Designing a minibinder for a DUF6973 domain-containing protein

The target is a DUF6973 domain-containing protein from Pseudomonadota, possibly just one domain of the full protein.

Target sequence: MDFVIKGLLTNLTPSEKIFLISHPSHVTTIRDNANTASREAHRRFARNGLYNGVGDAFRHCYWSAMLARDIGVENATRFTTAHEAYDANPAQERAMDLHNNSVGVAIGEAHPNANDSVLALFCIDALNEEKLMTSLPETGEAY

Starting binder, 64 residues: MSRTPDEQLEAVLSHMRTAEIEKPRIMKSYAEAGNPEAYQEVAEIFQDVFDAYYARRDELRRQQ

This is the structural model for those sequences.
Amino acid sequence: MDFVIKGLLTNLTPSEKIFLISHPSHVTTIRDNANTASREAHRRFARNGLYNGVGDAFRHCYWSAMLARDIGVENATRFTTAHEAYDANPAQERAMDLHNNSVGVAIGEAHPNANDSVLALFCIDALNEEKLMTSLPETGEAY
Amino acid sequence: MSRTPDEQLEAVLSHMRTAEIEKPRIMKSYAEAGNPEAYQEVAEIFQDVFDAYYARRDELRRQQ
Repeated sequence: MDFVIKGLLTNLTPSEKIFLISHPSHVTTIRDNANTASREAHRRFARNGLYNGVGDAFRHCYWSAMLARDIGVENATRFTTAHEAYDANPAQERAMDLHNNSVGVAIGEAHPNANDSVLALFCIDALNEEKLMTSLPETGEAY
Repeated sequence: MSRTPDEQLEAVLSHMRTAEIEKPRIMKSYAEAGNPEAYQEVAEIFQDVFDAYYARRDELRRQQ
């Protein structure tokens, strides 16, 4: 196992680090899916000048969809929850991100044979159908 | 609305308890795999995790 991920672990939540060291066979997949989601979000939303929840909502949905497809619903939910589990995460932002992650997990679960491009289009559909949260909820207690 | 310092402290303490429970299981798995470099790297990761939690816990306790 190549643990070159030490540098990556300095930018991860403690909960993410624990998940990855307890599931080392998923490290490469999680990293590659995160990079793919980030690149696609920048490609699709950079020109809109939207620096807020729209691109980020898509990114969380798409990343979570690929994870659910690739490592299963339980692991995808656990890791994306760990991603949001830093103590400085405002409750409203956490609630928004957890919601969008859950939409993505459902997409990936429903489409286990879809390639990356197809999953991205399903996440775009979810965005256009207003299934993703693109602004902060009134309270962070509802998630 | 942001978490209160008390809520943030409870979250940190809960995460610390989880890490304490998981550490012996994870370290045993790496010991049994017979890769001492990976074992050492994981031990260092746990140390970094606990150091981060200790620092945050102490900061939050000052706010109580």

The binder starts out with two helices against the target. From helix 1, I26 touches the target's I21 and S22, while Y30 meets F3 and I21. From helix 2, V42, I45, F46, V49 and Y53 cover a largely nonpolar strip that includes the target's L9, P14, I18 and I21. Binder E44 and R56 form salt bridges with target K6 and D87, respectively.

Every structure and binding outcome here is a prediction, with no experimental measurement behind it. Each variant is built from the best design so far, called the parent, and compared with it.

Variant 1. Is predicted binding better after E22I+Y30D, or not? Result: Not. It is far worse, and the variant has no reliable pose. In the parent, E22 makes no lasting contact, whereas Y30 rests on the target's F3 and I21 and hydrogen-bonds to the I21 backbone. Trading that ring for a short, charged aspartate is a plausible cause, though the two substitutions cannot be separated.

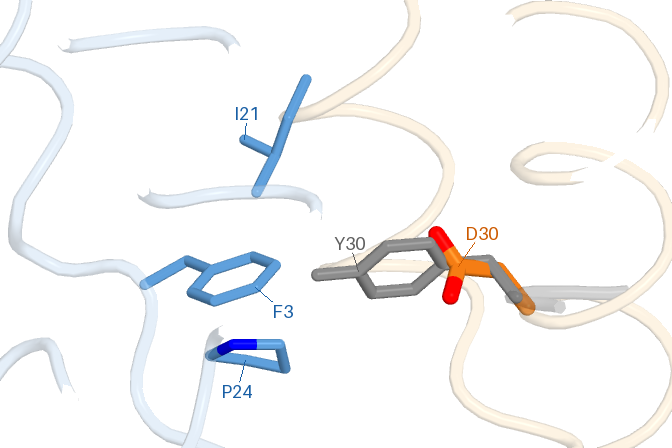
Y30D overlaid on the parent's pose near target F3, I21 and P24, with the old side chain gray, the new one orange and target residues blue. These views use one predicted model apiece and draw its polar contacts as dashes; a bond that most other predictions lack is treated as absent in the text.

Variant 2. If E41L+Y53W were made, would predicted binding suffer? Result: Yes, severely. On helix 2 of the parent, E41 lies against the target's K6 and Y53 against its P14. Leucine removes a negative charge beside a lysine, and tryptophan needs more room than tyrosine. Either could be responsible, and no dependable pose emerges to tell us which.

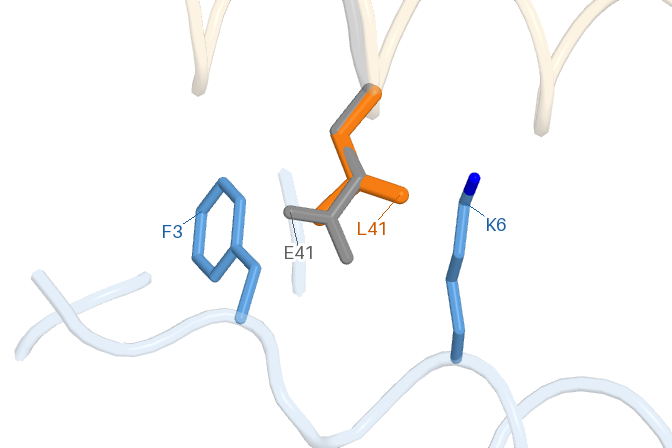
E41L overlaid on the parent's pose, with target F3 and K6.

Variant 3. May I ask whether I45F is bad news for predicted binding? Result: Yes, very bad news. The parent's I45 fits among the target's L9, K17 and I21, and with phenylalanine there the complex cannot be modelled with confidence. Both side chains are hydrophobic, so the likely trouble is a rigid ring too large for the space.

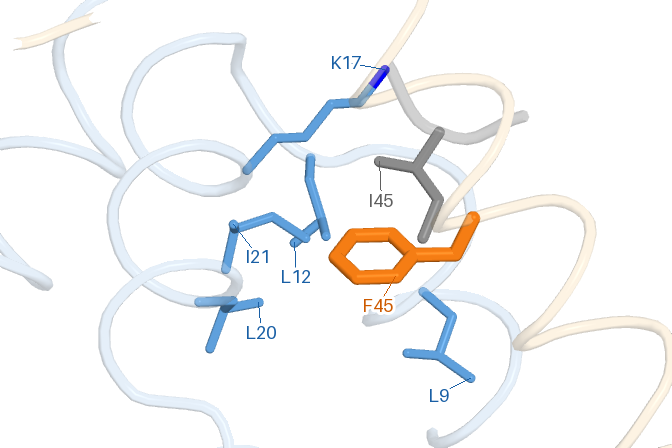
I45F with target L9, L12, K17, L20 and I21.

Variant 4. Is binding expected to be better after V49N? Result: No, it is much worse. V49, a turn further along helix 2, nestles against the target's P14, K17 and I18, while the asparagine variant finds no convincing placement. A polar amide would probably give up its hydrogen bonds to water here without finding replacements.

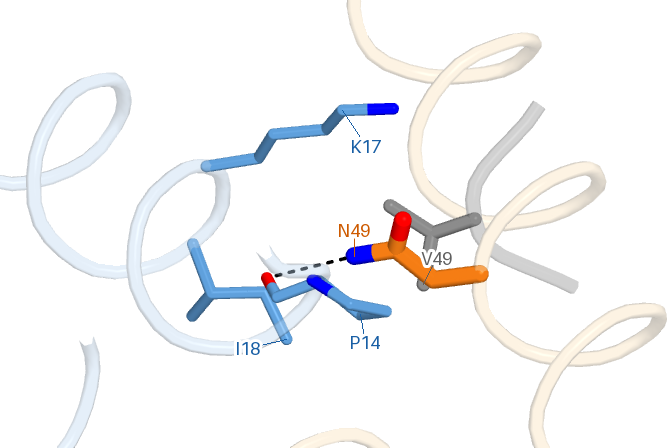
V49N with target P14, K17 and I18.

Variant 5. Would A19D make predicted binding suffer? Result: No, it holds about steady, and the parent stays. A19 on helix 1 only grazes the target's I18. Aspartate makes fuller contact, and binder F46 also reaches I18, but binder E37 now sits near the like-charged target D2. The gains and costs may cancel.

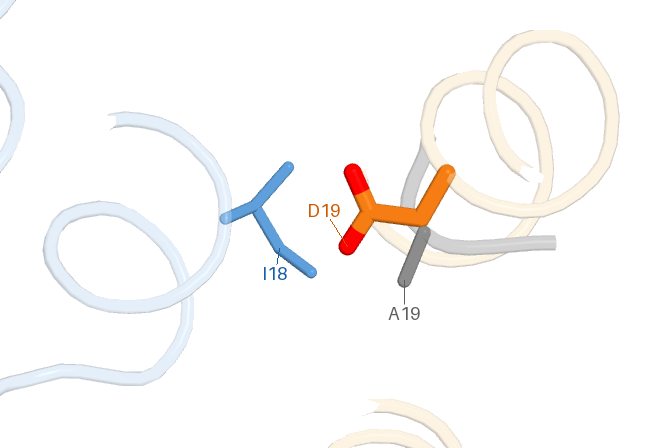
A19D beside target I18.

Variant 6. Is R3S+V42A bad news for modelled binding? Result: No, it is good news, and this variant becomes the parent. R3, in the binder's opening loop, lies near the target's R94, and serine removes that pairing of positive charges. On helix 2, V42 presses on target I21, which alanine merely brushes. Less repulsion or a roomier fit could explain the gain, but neither substitution is tested alone.

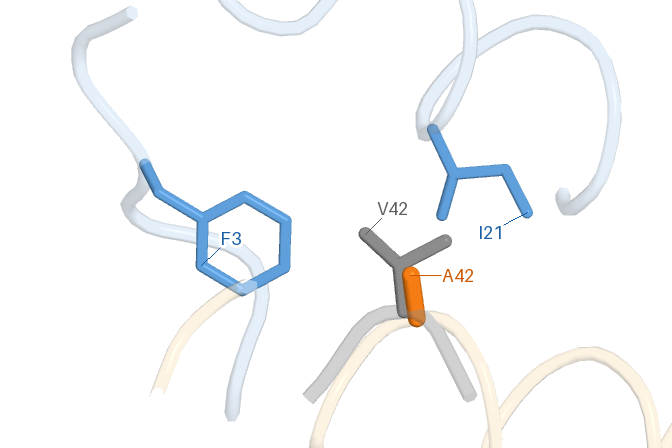
V42A with target F3 and I21.

Variant 7. Is predicted binding better after E41D+V49I, or not? Result: Not. It is worse. Binder D41 still touches the target's K6, exchanging glutamate's hydrogen bond to the backbone for a salt bridge. I49 keeps target K17 but loses valine's contacts with P14 and I18. That poorer packing may outweigh the new charge pair, although the blame cannot be assigned to one substitution.

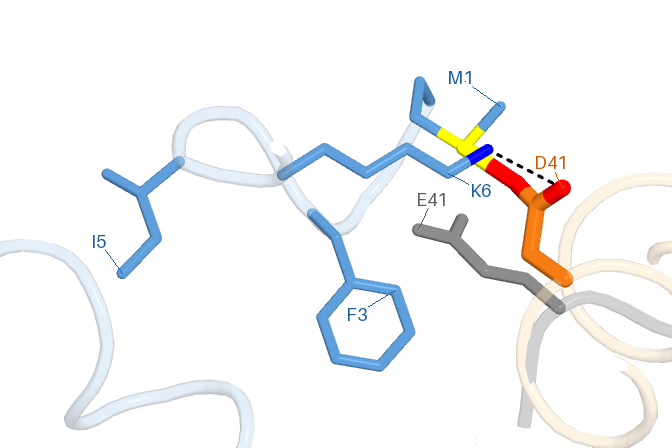
E41D with target M1, F3, I5 and K6.

Variant 8. If Y53H were made, would computed binding suffer? Result: Yes, it would. Both rings lie against the target's P14, so the contacts alone do not explain the decline. Aromatic faces pair well with proline, and the smaller, more polar histidine may simply cover it less effectively.

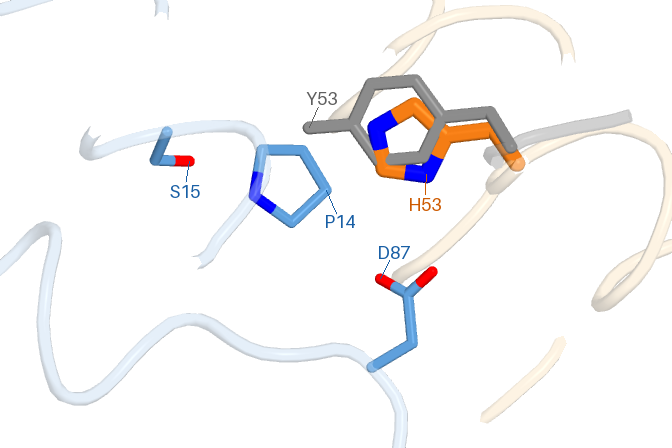
Y53H with target P14, S15 and D87.

Variant 9. Might I ask whether A52T is bad news for predicted binding? Result: No, it is good news, and T52 is carried forward. Alanine at this helix 2 position hardly reaches the target's P14, whereas threonine sits against it, probably filling a small gap. Elsewhere, binder Q8 gains contact with target D87, and binder D48 forms a salt bridge with target K17.

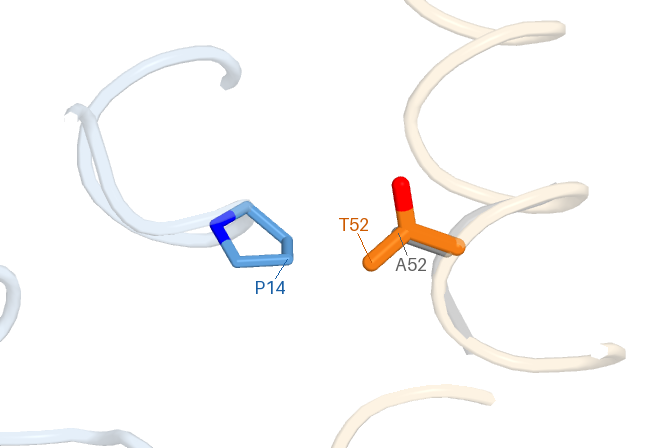
A52T beside target P14.

Variant 10. Is modelled binding better after A42G? Result: No, it is far worse. Glycine, like alanine, only skims the target's I21, and binder Q8 loses its contact with target D87. So little changes locally that the cause may lie within the binder, since glycine's flexible backbone tends to destabilize a helix.

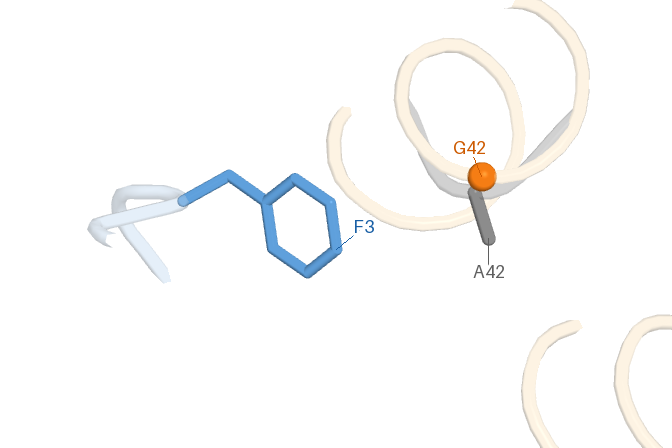
A42G near target F3.

Variant 11. Would predicted binding suffer with Q8R? Result: No, it would actually improve, and R8 joins the parent. Both glutamine and arginine reach from helix 1 to D87 in a target loop, while binder R56 stops packing against that residue. A positive charge near the aspartate is the likely benefit, even though R8 forms no salt bridge in this model.

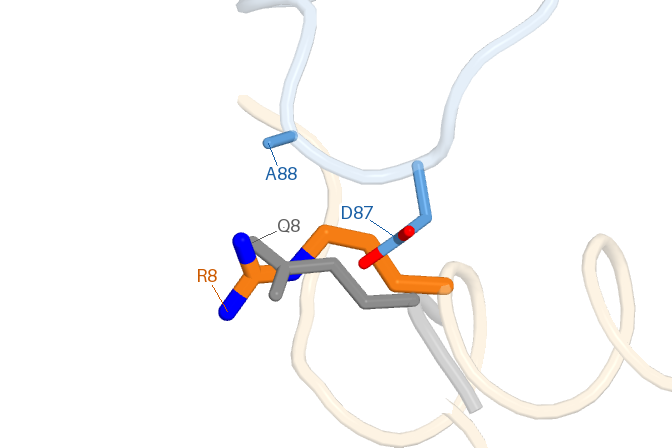
Q8R with target D87 and A88.

Variant 12. Is I26E bad news for expected binding? Result: Yes, very bad news. Glutamate keeps isoleucine's contacts with the target's I21 and S22 and adds a hydrogen bond to S22, while binder R56 packs against target D87 again. More contacts need not mean a better design: partly burying a charge against I21 probably costs more than they return.

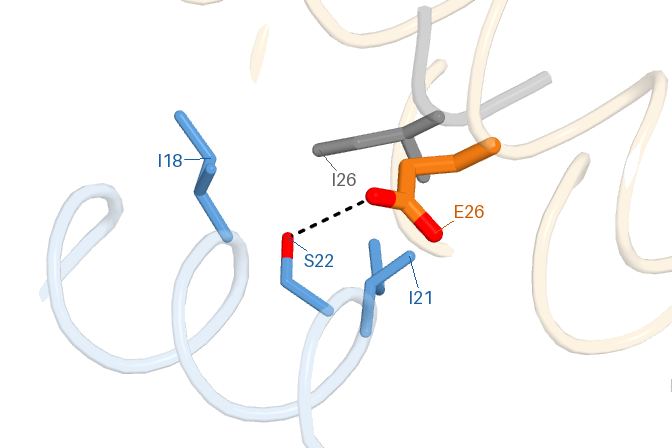
I26E with target I18, I21 and S22.

Variant 13. Is predicted binding better after A19Y, or not? Result: Not. It is worse. Where alanine scarcely meets the target's I18, tyrosine leans on it and hydrogen-bonds to target S15. However, binder R8 and V12 lose target D87, and binder H15 loses target A85, although R56 regains its packing on D87. The bulky ring may lever helix 1 away from that loop, as the smaller aspartate apparently does not.

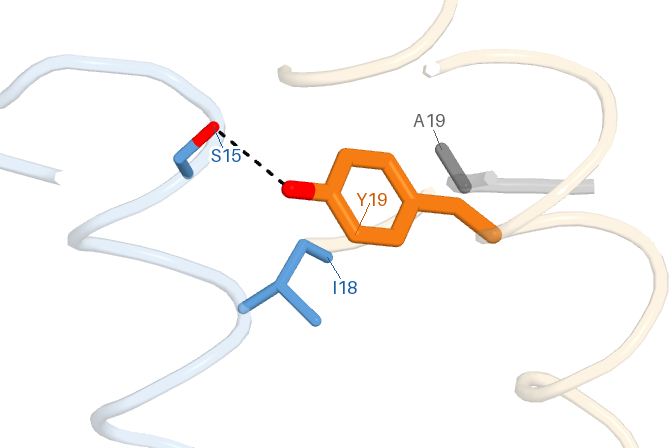
A19Y with target S15 and I18.

Variant 14. If Y30L were made, would modelled binding suffer? Result: Yes, it would. Tyrosine spans the target's F3 and I21 and hydrogen-bonds to the I21 backbone, while leucine retains only a glancing contact with I21. Hydrophobicity alone seems insufficient here, and the position likely needs tyrosine's reach and hydroxyl group.

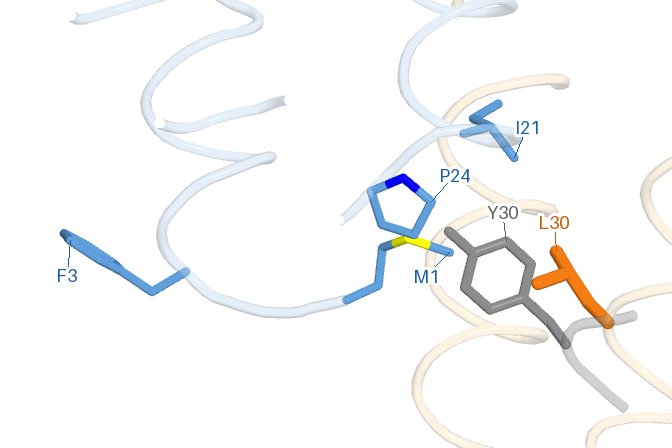
Y30L with target M1, F3, I21 and P24.

Variant 15. May I ask whether H15M is bad news for predicted binding? Result: No, it is good news, and M15 is kept. Both side chains reach from helix 1 to the target's A85, but flexible, nonpolar methionine may suit that methyl group better. Binder R8 now makes a salt bridge with target D87 and a hydrogen bond to its backbone, which may more than offset binder Y30 losing target F3.

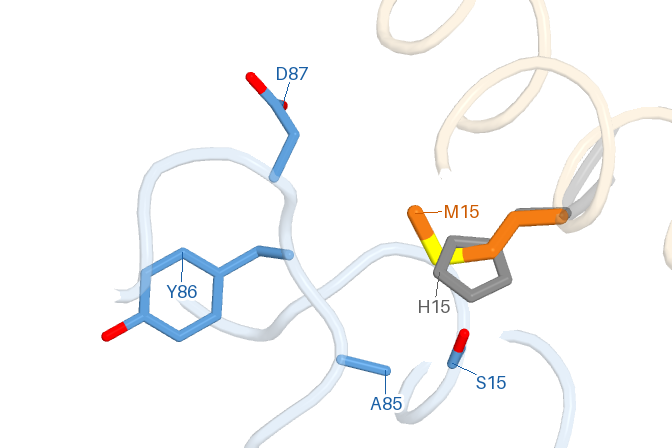
H15M with target S15, A85, Y86 and D87.

Variant 16. Is computed binding better after E44M+L60E? Result: No, it is far worse. On helix 2, E44's salt bridge with the target's K6 disappears, as does L60's contact with target D87, and neither new side chain finds a steady partner. Binder R8 also loses its whole hold on D87. E60 may repel that aspartate, but the lost K6 bridge could matter as much.

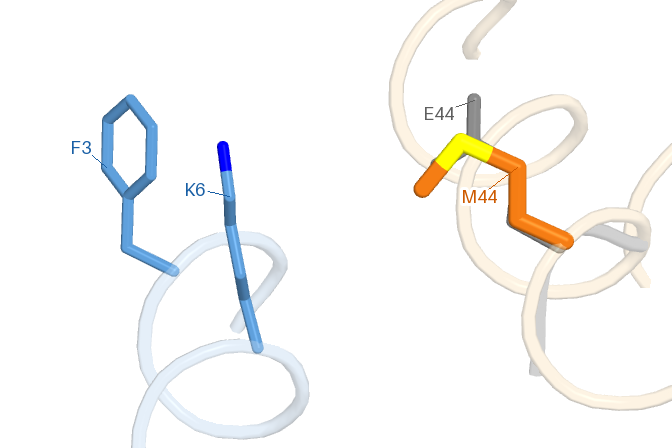
E44M with target F3 and K6.

The best design overall is variant 15, carrying R3S+Q8R+H15M+V42A+A52T. It has a confidently modelled interface and is predicted to bind far better than the starting design.

Final binder: MSSTPDERLEAVLSMMRTAEIEKPRIMKSYAEAGNPEAYQEAAEIFQDVFDTYYARRDELRRQQ

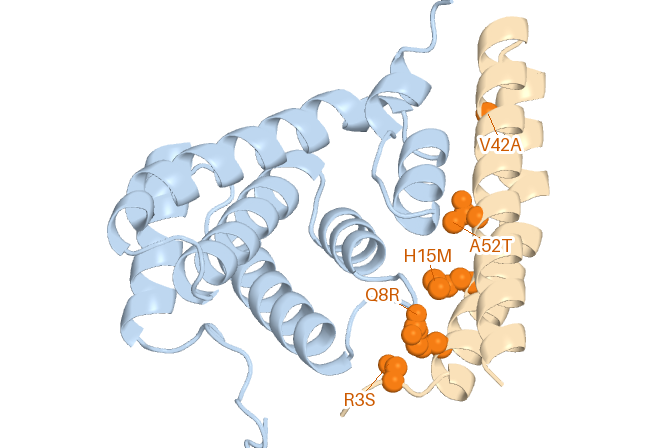
The final complex, with the target pale blue, the binder pale orange and side chains that differ from the start shown as orange spheres.

What does this target want from a binder? The predictions favor closely fitted, nonpolar side chains over its helical patch. Binder I26 and I45 cover target I21, V49 fits among target P14, K17 and I18, and T52 and Y53 cover target P14. Binder position 30 does best as tyrosine, which can hydrogen-bond to the target's backbone, and alanine serves at 42.

Around that core, the predictions favor complementary charges. Binder R8 and R56 pair with target D87, flanked by binder V12 and L60, with M15 on target A85. Binder E44 and D48 meet target K6 and K17, respectively, though these pairs are not tested in isolation.

The models argue against a charge at binder position 26, a polar amide at 49, bulky rings at 19 or 45, smaller replacements for Y30 or Y53, and glycine at 42. Like charges near the target's D87 or R94 also look worth avoiding, though that evidence comes only from paired substitutions.